# Reshaping a nanobody against a Spirosoma carrier domain

Our target was a carrier domain-containing protein from Spirosoma, possibly just one domain of it: MTNYERAFQKLQQFLSRTFTLPYSTIAAYQQLQGTLGLSEWEFTEAVVVLETHFGVVLPDEALTPRLTVGELCTLVSQQAGIPNR

Our starting binder was this nanobody, numbered sequentially along its chain: EVQLVESGGGLVQAGGSLRLSCAASGFDVSKNPMTWYRQAPGKEREWVAAIFLFEPDLYADSVKGRFTISRDNSKNTVYLQMNSLKPEDTAVYYCNVAIASRFVGRPRYWGQGTQVTVSS

Computed backbone of the complex, before any changes:
Amino acid sequence: MTNYERAFQKLQQFLSRTFTLPYSTIAAYQQLQGTLGLSEWEFTEAVVVLETHFGVVLPDEALTPRLTVGELCTLVSQQAGIPNR
Amino acid sequence: EVQLVESGGGLVQAGGSLRLSCAASGFDVSKNPMTWYRQAPGKEREWVAAIFLFEPDLYADSVKGRFTISRDNSKNTVYLQMNSLKPEDTAVYYCNVAIASRFVGRPRYWGQGTQVTVSS
């Protein structure tokens, strides 16, 4: 399973706990704060959950208010693929 | 203005204990996830422990069972209790918060760090 797929599954688990949503309603194109309606605090926690799970620190400038589920998972996958930087 | 100030580091023999503190100002520790990282000389900064709003506390495998993260909301402070310390725990320990900005990405704030040295 790719790092993108693992990140997507982890994010689905977090979103399922935060919202009463079936997994099938969570799609890569959805904006975390827009379409899914995460607060800034919920969005922040989602980011940190993924960072700690994958042992990465995402670039601050990439974490915009309109970031989608798929874009977040892509960022995580890219950082997890960069050894030691 | 966001500030994080770590304290509680020092020199300790293997098997000993230390309690690190991260005093926060400019935000509420009760409303933001907080993490501890460490960096040994010549090594990458690595994640150690996290305290969340909605998820259980999480620990790196290398410290699980030995370290405990906690917070005291009345003091706006996060702690890292470190037990059964080993020489490989020697590092500068940093606390970190990611706080949403209304106009830019999520700015990240780091403390100055506190040195932990574990001798054999």

Let's look at the site. The target's helices offered hydrophobic side chains, including Trp41, Phe43, Val47 and Val48, around Thr44 and among the acidic Glu40, Glu45 and Glu51. Arg17 added a positive charge, and loops contributed Val57, Asp60 and Leu63.

Every structure and change in binding here was computed, and none was confirmed by measurement. A script chose the substitutions, always in the binder, and each variant was compared with the best design so far, which I'll call the reference.

## E55V and R108Y

In CDR2, Glu55 formed a salt bridge with target Arg17; in CDR3, Arg108 formed others with target Glu51 and Asp60. Set against the reference, this variant's predicted binding was inferior. No reliable pose emerged. Losing charge pairs at both ends of the site may have been responsible, but we can't apportion the effect.

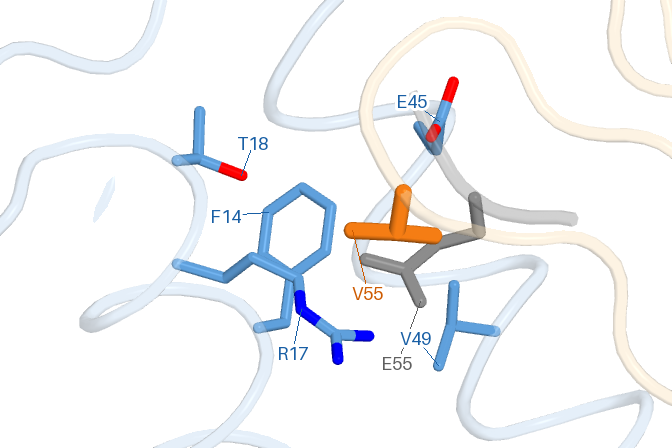
E55V near target Phe14, Arg17 and Glu45, with the old side chain gray, the new one orange and target residues blue. Only one of the repeated predictions is pictured each time, with dashes for its possible hydrogen bonds; only those that persist from model to model count as bonds in the text.

## F52N and G105N

Phe52 in CDR2 lay against target Glu45, Val48 and Val49, while Gly105 in CDR3 only grazed the target. Together, the substitutions made the nanobody a poorer predicted binder. Again the pose was uncertain. I suspect a small, polar asparagine covered those valines badly, though neither change was tried alone.

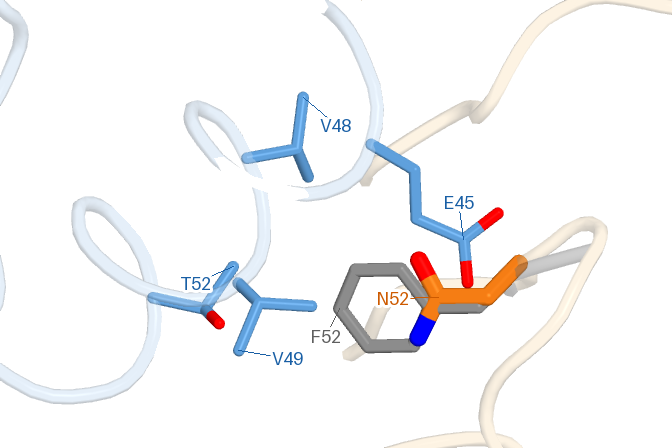
F52N beside target Glu45, Val48 and Val49.

## R108H

Besides its two salt bridges, Arg108 touched target Val57. In the R108H variant, predicted recognition was intact. Histidine hydrogen-bonded to target Glu51 and still touched Val57, which may have compensated for the lost charge pairs.

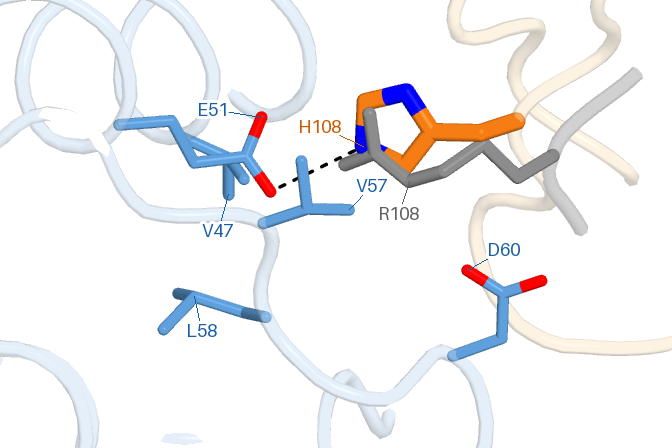
R108H near target Glu51, Val57 and Asp60.

## L53F

Leu53 in CDR2 rested on target Trp41, its backbone hydrogen-bonded to target Glu45. Following L53F, the binder was expected to bind as tightly as the reference. The Trp41 contact went but the hydrogen bond stayed, suggesting that the backbone mattered more here.

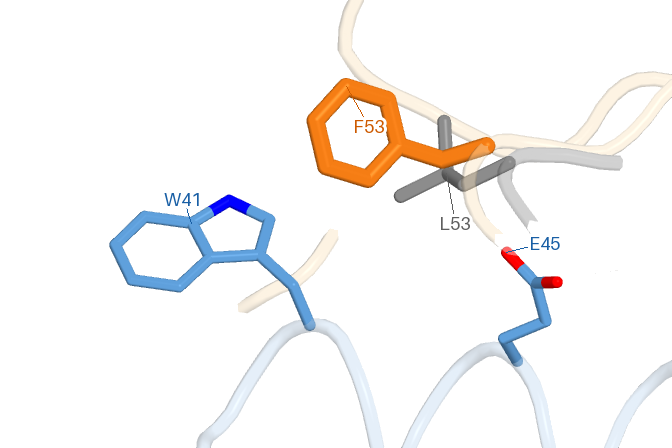
L53F beside target Trp41 and Glu45.

## G105D

Gly105 brushed target Asp60, Leu63 and Thr64. The variant's computed binding proved indistinguishable from the reference's. Aspartate made no lasting contact, so its charge presumably stayed clear of the acidic surface.

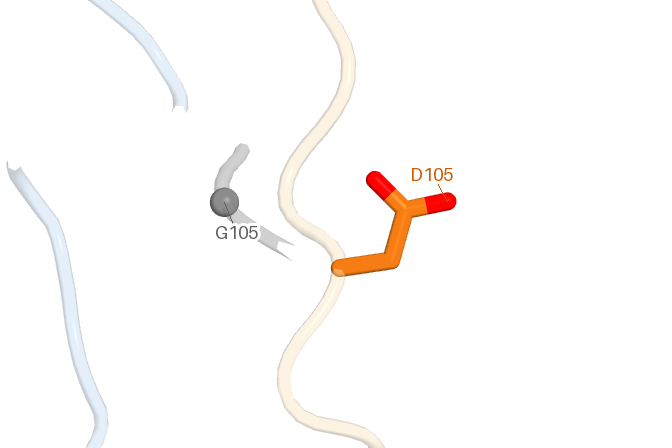
G105D, with the old binder laid onto the new pose and no target residue close enough to draw.

## N32Q and F54V

Asn32 in CDR1 had no stable partner; Phe54 in CDR2 lay against target Glu42 and Glu45. This pair produced an equivalent binder in the predictions. Gln32 grazed target Thr44, while Val54 met target Trp41 and kept the backbone bond to Glu45. The aromatic ring seemed dispensable.

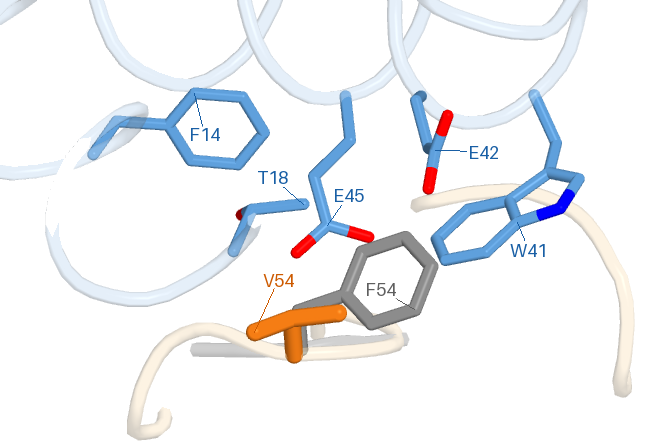
F54V near target Trp41, Glu42 and Glu45.

## N32A and F54Y

Next came the same two residues, the unengaged Asn32 and Phe54 on the target's glutamates. Modelled recognition was preserved. Ala32 skimmed target Trp41, Tyr54 additionally reached target Thr18, and binder Arg106 gained contacts with target Val47 and Glu51. Extra contacts, it appeared, need not bring a benefit.

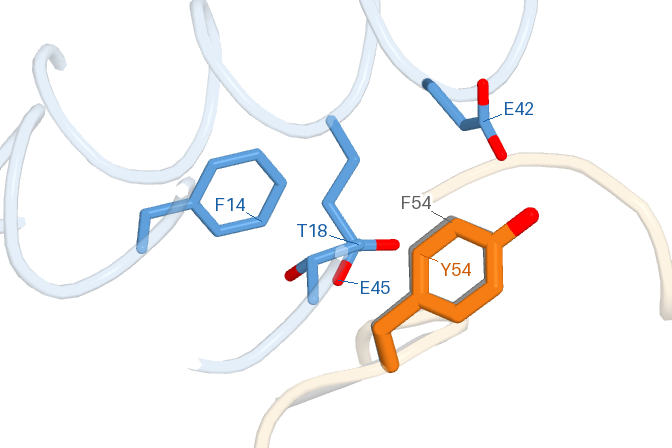
F54Y near target Thr18, Glu42 and Glu45.

## R106L

Arg106 in CDR3 touched target Phe43 and Leu63, hydrogen-bonded to Thr44, and paired backbones with Asp60. Following R106L, the nanobody was predicted to bind more tightly, and this became the reference. Leucine kept the backbone pairing and settled against target Thr44, Val47 and Leu63. That largely nonpolar patch probably suited an uncharged, hydrophobic side chain better.

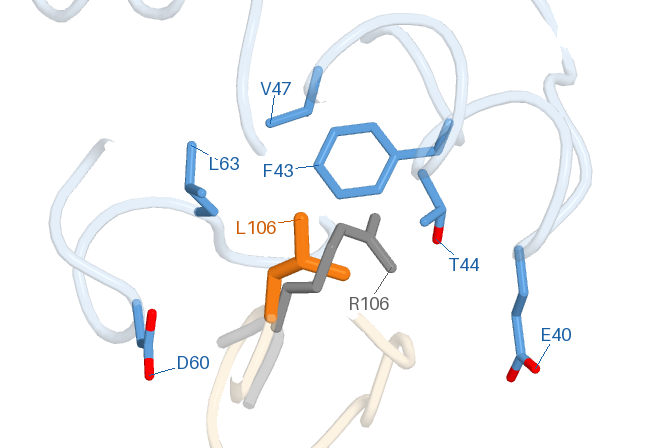
R106L among target Phe43, Thr44, Val47 and Leu63.

## K31D and S101I

Lys31 in CDR1 and Ser101 in CDR3 just brushed target Trp41 and Pro65, respectively. Against the new reference, predicted binding was no different. Asp31 stayed peripheral and Ile101 found no regular partner, which may explain it. Binder Leu106 lost its backbone bond to target Asp60 without apparent cost.

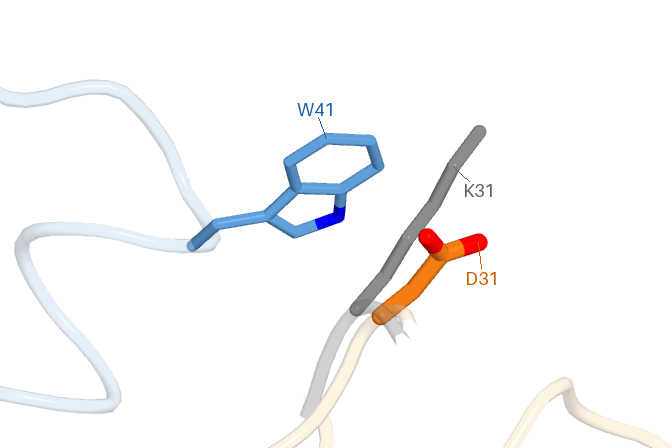
K31D beside target Trp41.

## L53V and P107K

Leu53 contacted target Trp41 and Glu45, and Pro107 in CDR3 grazed target Asp60. These substitutions made a better predicted binder, and both were carried forward. Val53 kept only the backbone bond, and Lys107 hardly engaged. Nearby, binder Ala100 gained a backbone bond to target Thr44, while Leu106 switched its backbone pairing from target Asp60 to Leu63. Perhaps CDR3 sat better, but neither substitution can claim the credit alone.

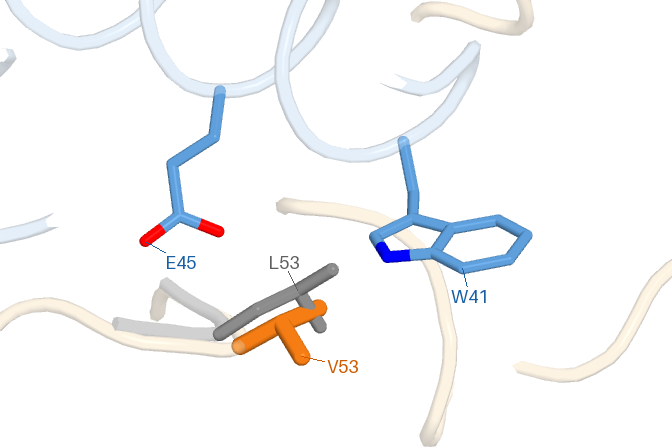
L53V beside target Trp41 and Glu45.

## L106Y

Leu106 now nestled among target Phe43, Thr44, Val47 and Leu63. With tyrosine there, computed recognition held steady. The ring covered the same patch and reached target Asp60, but the backbone pairing with Leu63 vanished, as did hydrogen bonds from binder Ala100 and Arg108. Gains and losses may have cancelled.

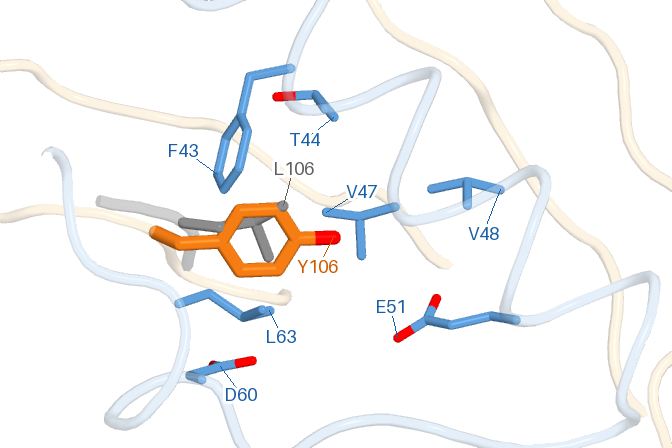
L106Y near target Phe43, Thr44, Val47, Asp60 and Leu63.

## F54N

Phe54 lay across target Trp41, Glu42 and Glu45. After F54N, the binder was expected to hold the target more tightly, giving us a new reference. Asparagine retained Trp41 and the backbone bond to Glu45, while binder Glu55 and Ala100 each lost a backbone bond. A polar residue might suit this acidic edge, but the contacts don't explain the gain.

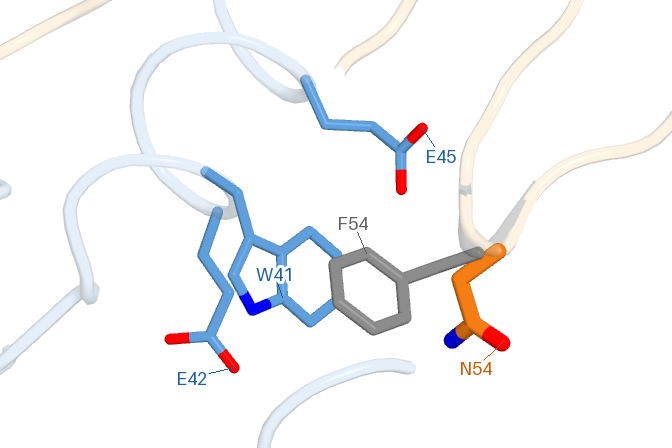
F54N near target Trp41, Glu42 and Glu45.

## K31D

Lys31 still made only glancing contact with target Trp41. Tried alone, K31D matched the reference in predicted binding. Aspartate was just as marginal, so the charge here seemed to matter little.

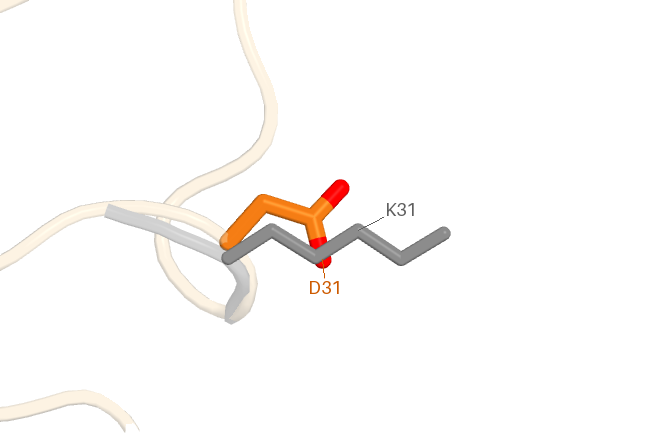
K31D, with no target residue near enough to be drawn.

## E55A and L106Y

Glu55 paired with target Arg17 and touched Phe14, Glu45 and Val49; Leu106 occupied its hydrophobic patch. Relative to the reference, the pair made a poorer predicted binder. Tyr106 still covered the patch, but Ala55 lost the salt bridge and scarcely reached the target. Since L106Y had been neutral on an earlier reference, removing the glutamate was the likelier cause.

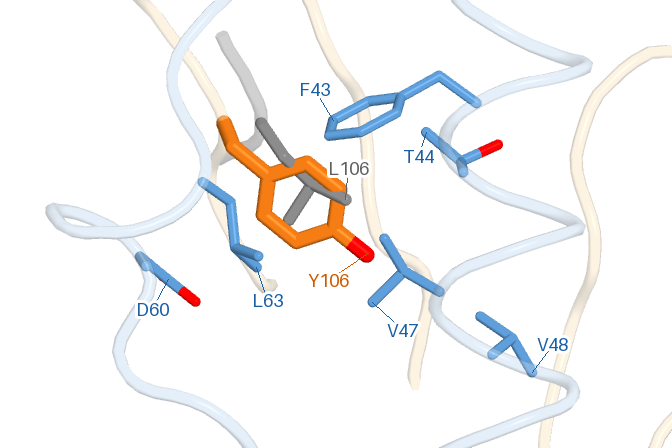
L106Y among target Phe43, Thr44, Val47 and Leu63.

## A98L and L106Y

Ala98 in CDR3 touched only target Thr44, beside the patch held by Leu106. In this variant, predicted recognition was better, and both substitutions entered the reference. Leu98 extended to target Val47 and Leu63, while Tyr106 left Val47 and hydrogen-bonded to target Gln33. Leucine plausibly filled space that alanine had left open and redirected the tyrosine, though A98L was never tried alone.

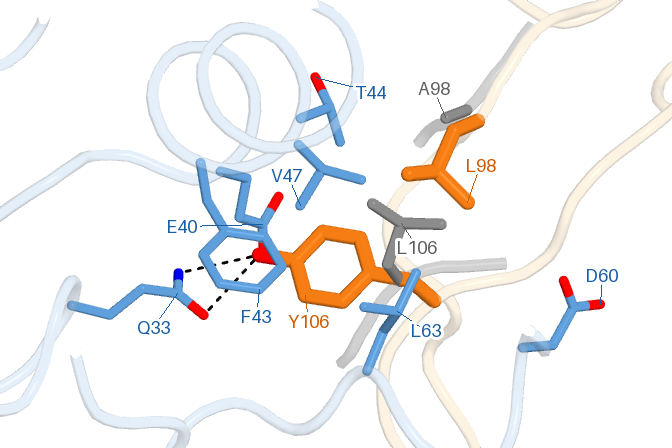
L106Y and A98L near target Gln33, Phe43, Thr44, Val47 and Leu63.

## R108L

Arg108 paired with target Glu51, touched Val57, and hydrogen-bonded to Asp60 and the backbone of target Leu58. Following R108L, the binder was expected to bind just as tightly. Leucine kept only the backbone bond to Asp60 and lay against that residue. As with histidine, a positive charge appeared optional.

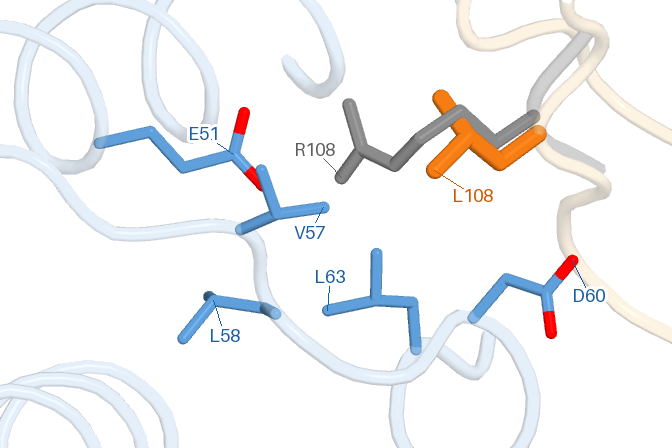
R108L near target Glu51, Val57, Leu58 and Asp60.

## L58I

The binder's own Leu58, in CDR2, grazed target Thr52. The variant and the reference were indistinguishable in computed binding. Isoleucine sat more closely against Thr52, and binder Trp47 hydrogen-bonded to that threonine's backbone, apparently adding little at this rim.

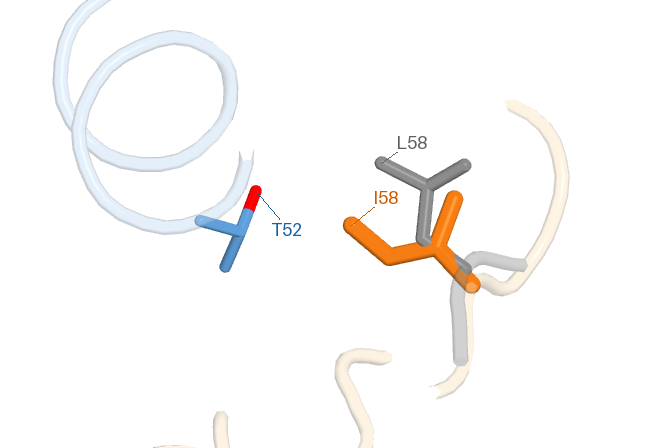
L58I beside target Thr52.

## L98I and R108D

Leu98 contacted target Thr44, Val47 and Leu63, and Arg108 paired with target Glu51. These substitutions made a far poorer predicted binder. Ile98 lost Val47, and Asp108 gave up the salt bridge and placed a negative charge near target Asp60. Because histidine and leucine were tolerated at 108, repulsion seems likelier than the missing salt bridge, though looser packing at 98 may have contributed.

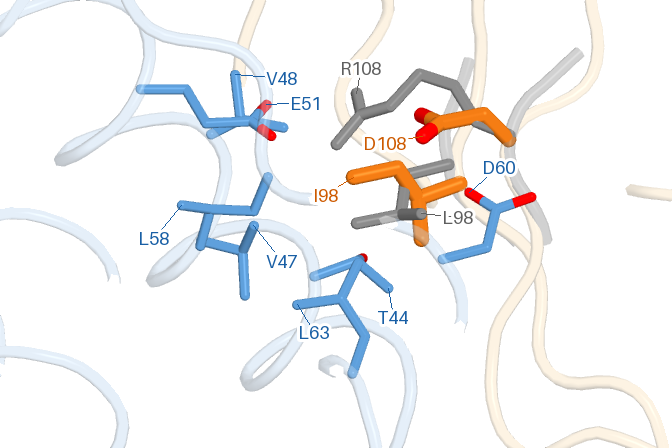
L98I and R108D near target Thr44, Val47, Glu51, Asp60 and Leu63.

## P33K and V53I

Pro33 in CDR1 sat against target Thr44, Glu45 and Val48; Val53 touched target Trp41 and bonded through its backbone to Glu45. In this variant, predicted recognition was much poorer. Ile53 preserved both contacts, whereas Lys33 kept only Val48. The long, charged lysine probably fitted badly where compact proline had sat, although it wasn't tested separately.

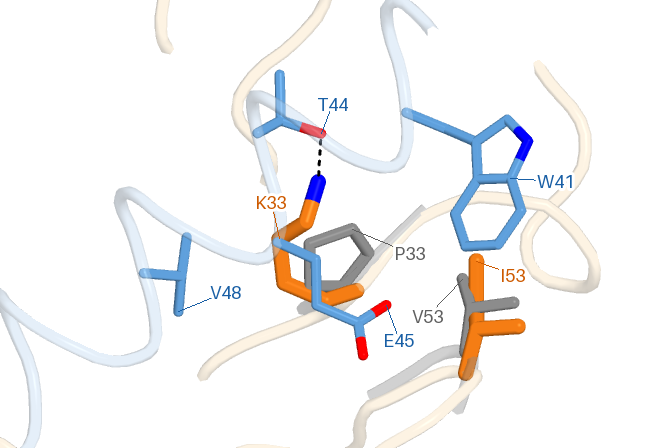
P33K and V53I near target Trp41, Thr44, Glu45 and Val48.

## The resulting design

The best design overall carried L53V, F54N, A98L, R106Y and P107K, and was predicted to bind far better than the start, with a confidently modelled interface: EVQLVESGGGLVQAGGSLRLSCAASGFDVSKNPMTWYRQAPGKEREWVAAIFVNEPDLYADSVKGRFTISRDNSKNTVYLQMNSLKPEDTAVYYCNVLIASRFVGYKRYWGQGTQVTVSS

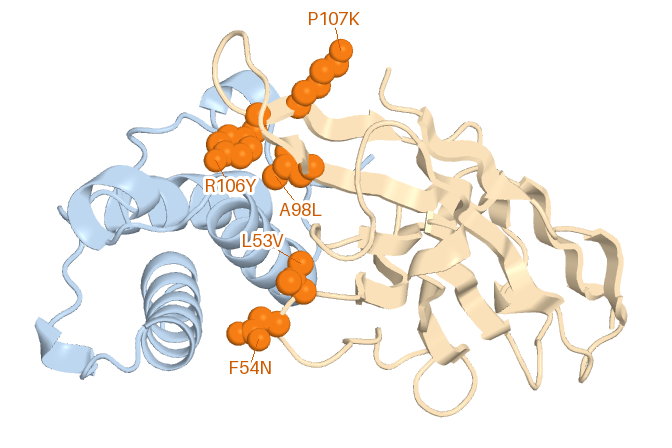
The whole final complex, with the target pale blue, the binder pale orange and side chains that differ from the start as orange spheres.

So what did this target want? The predictions favored hydrophobic coverage of its Phe43, Thr44, Val47 and Leu63, best supplied by binder Leu98 together with Tyr106, whose polar tip could reach target Gln33. Around target Val48, they favored keeping the binder's compact Pro33 and aromatic Phe52.

In CDR2, they favored backbone hydrogen bonds to target Glu45, with the small Val53 and polar Asn54, and an acidic residue at 55 facing target Arg17. Binder position 108 accepted arginine, histidine or leucine, while changes at 31, 32 and 58 seemed to matter little.

The things to avoid, all inferred from paired substitutions, were an acid at 108 beside target Asp60, lysine at 33, a small polar residue at 52, and loss of the glutamate at 55.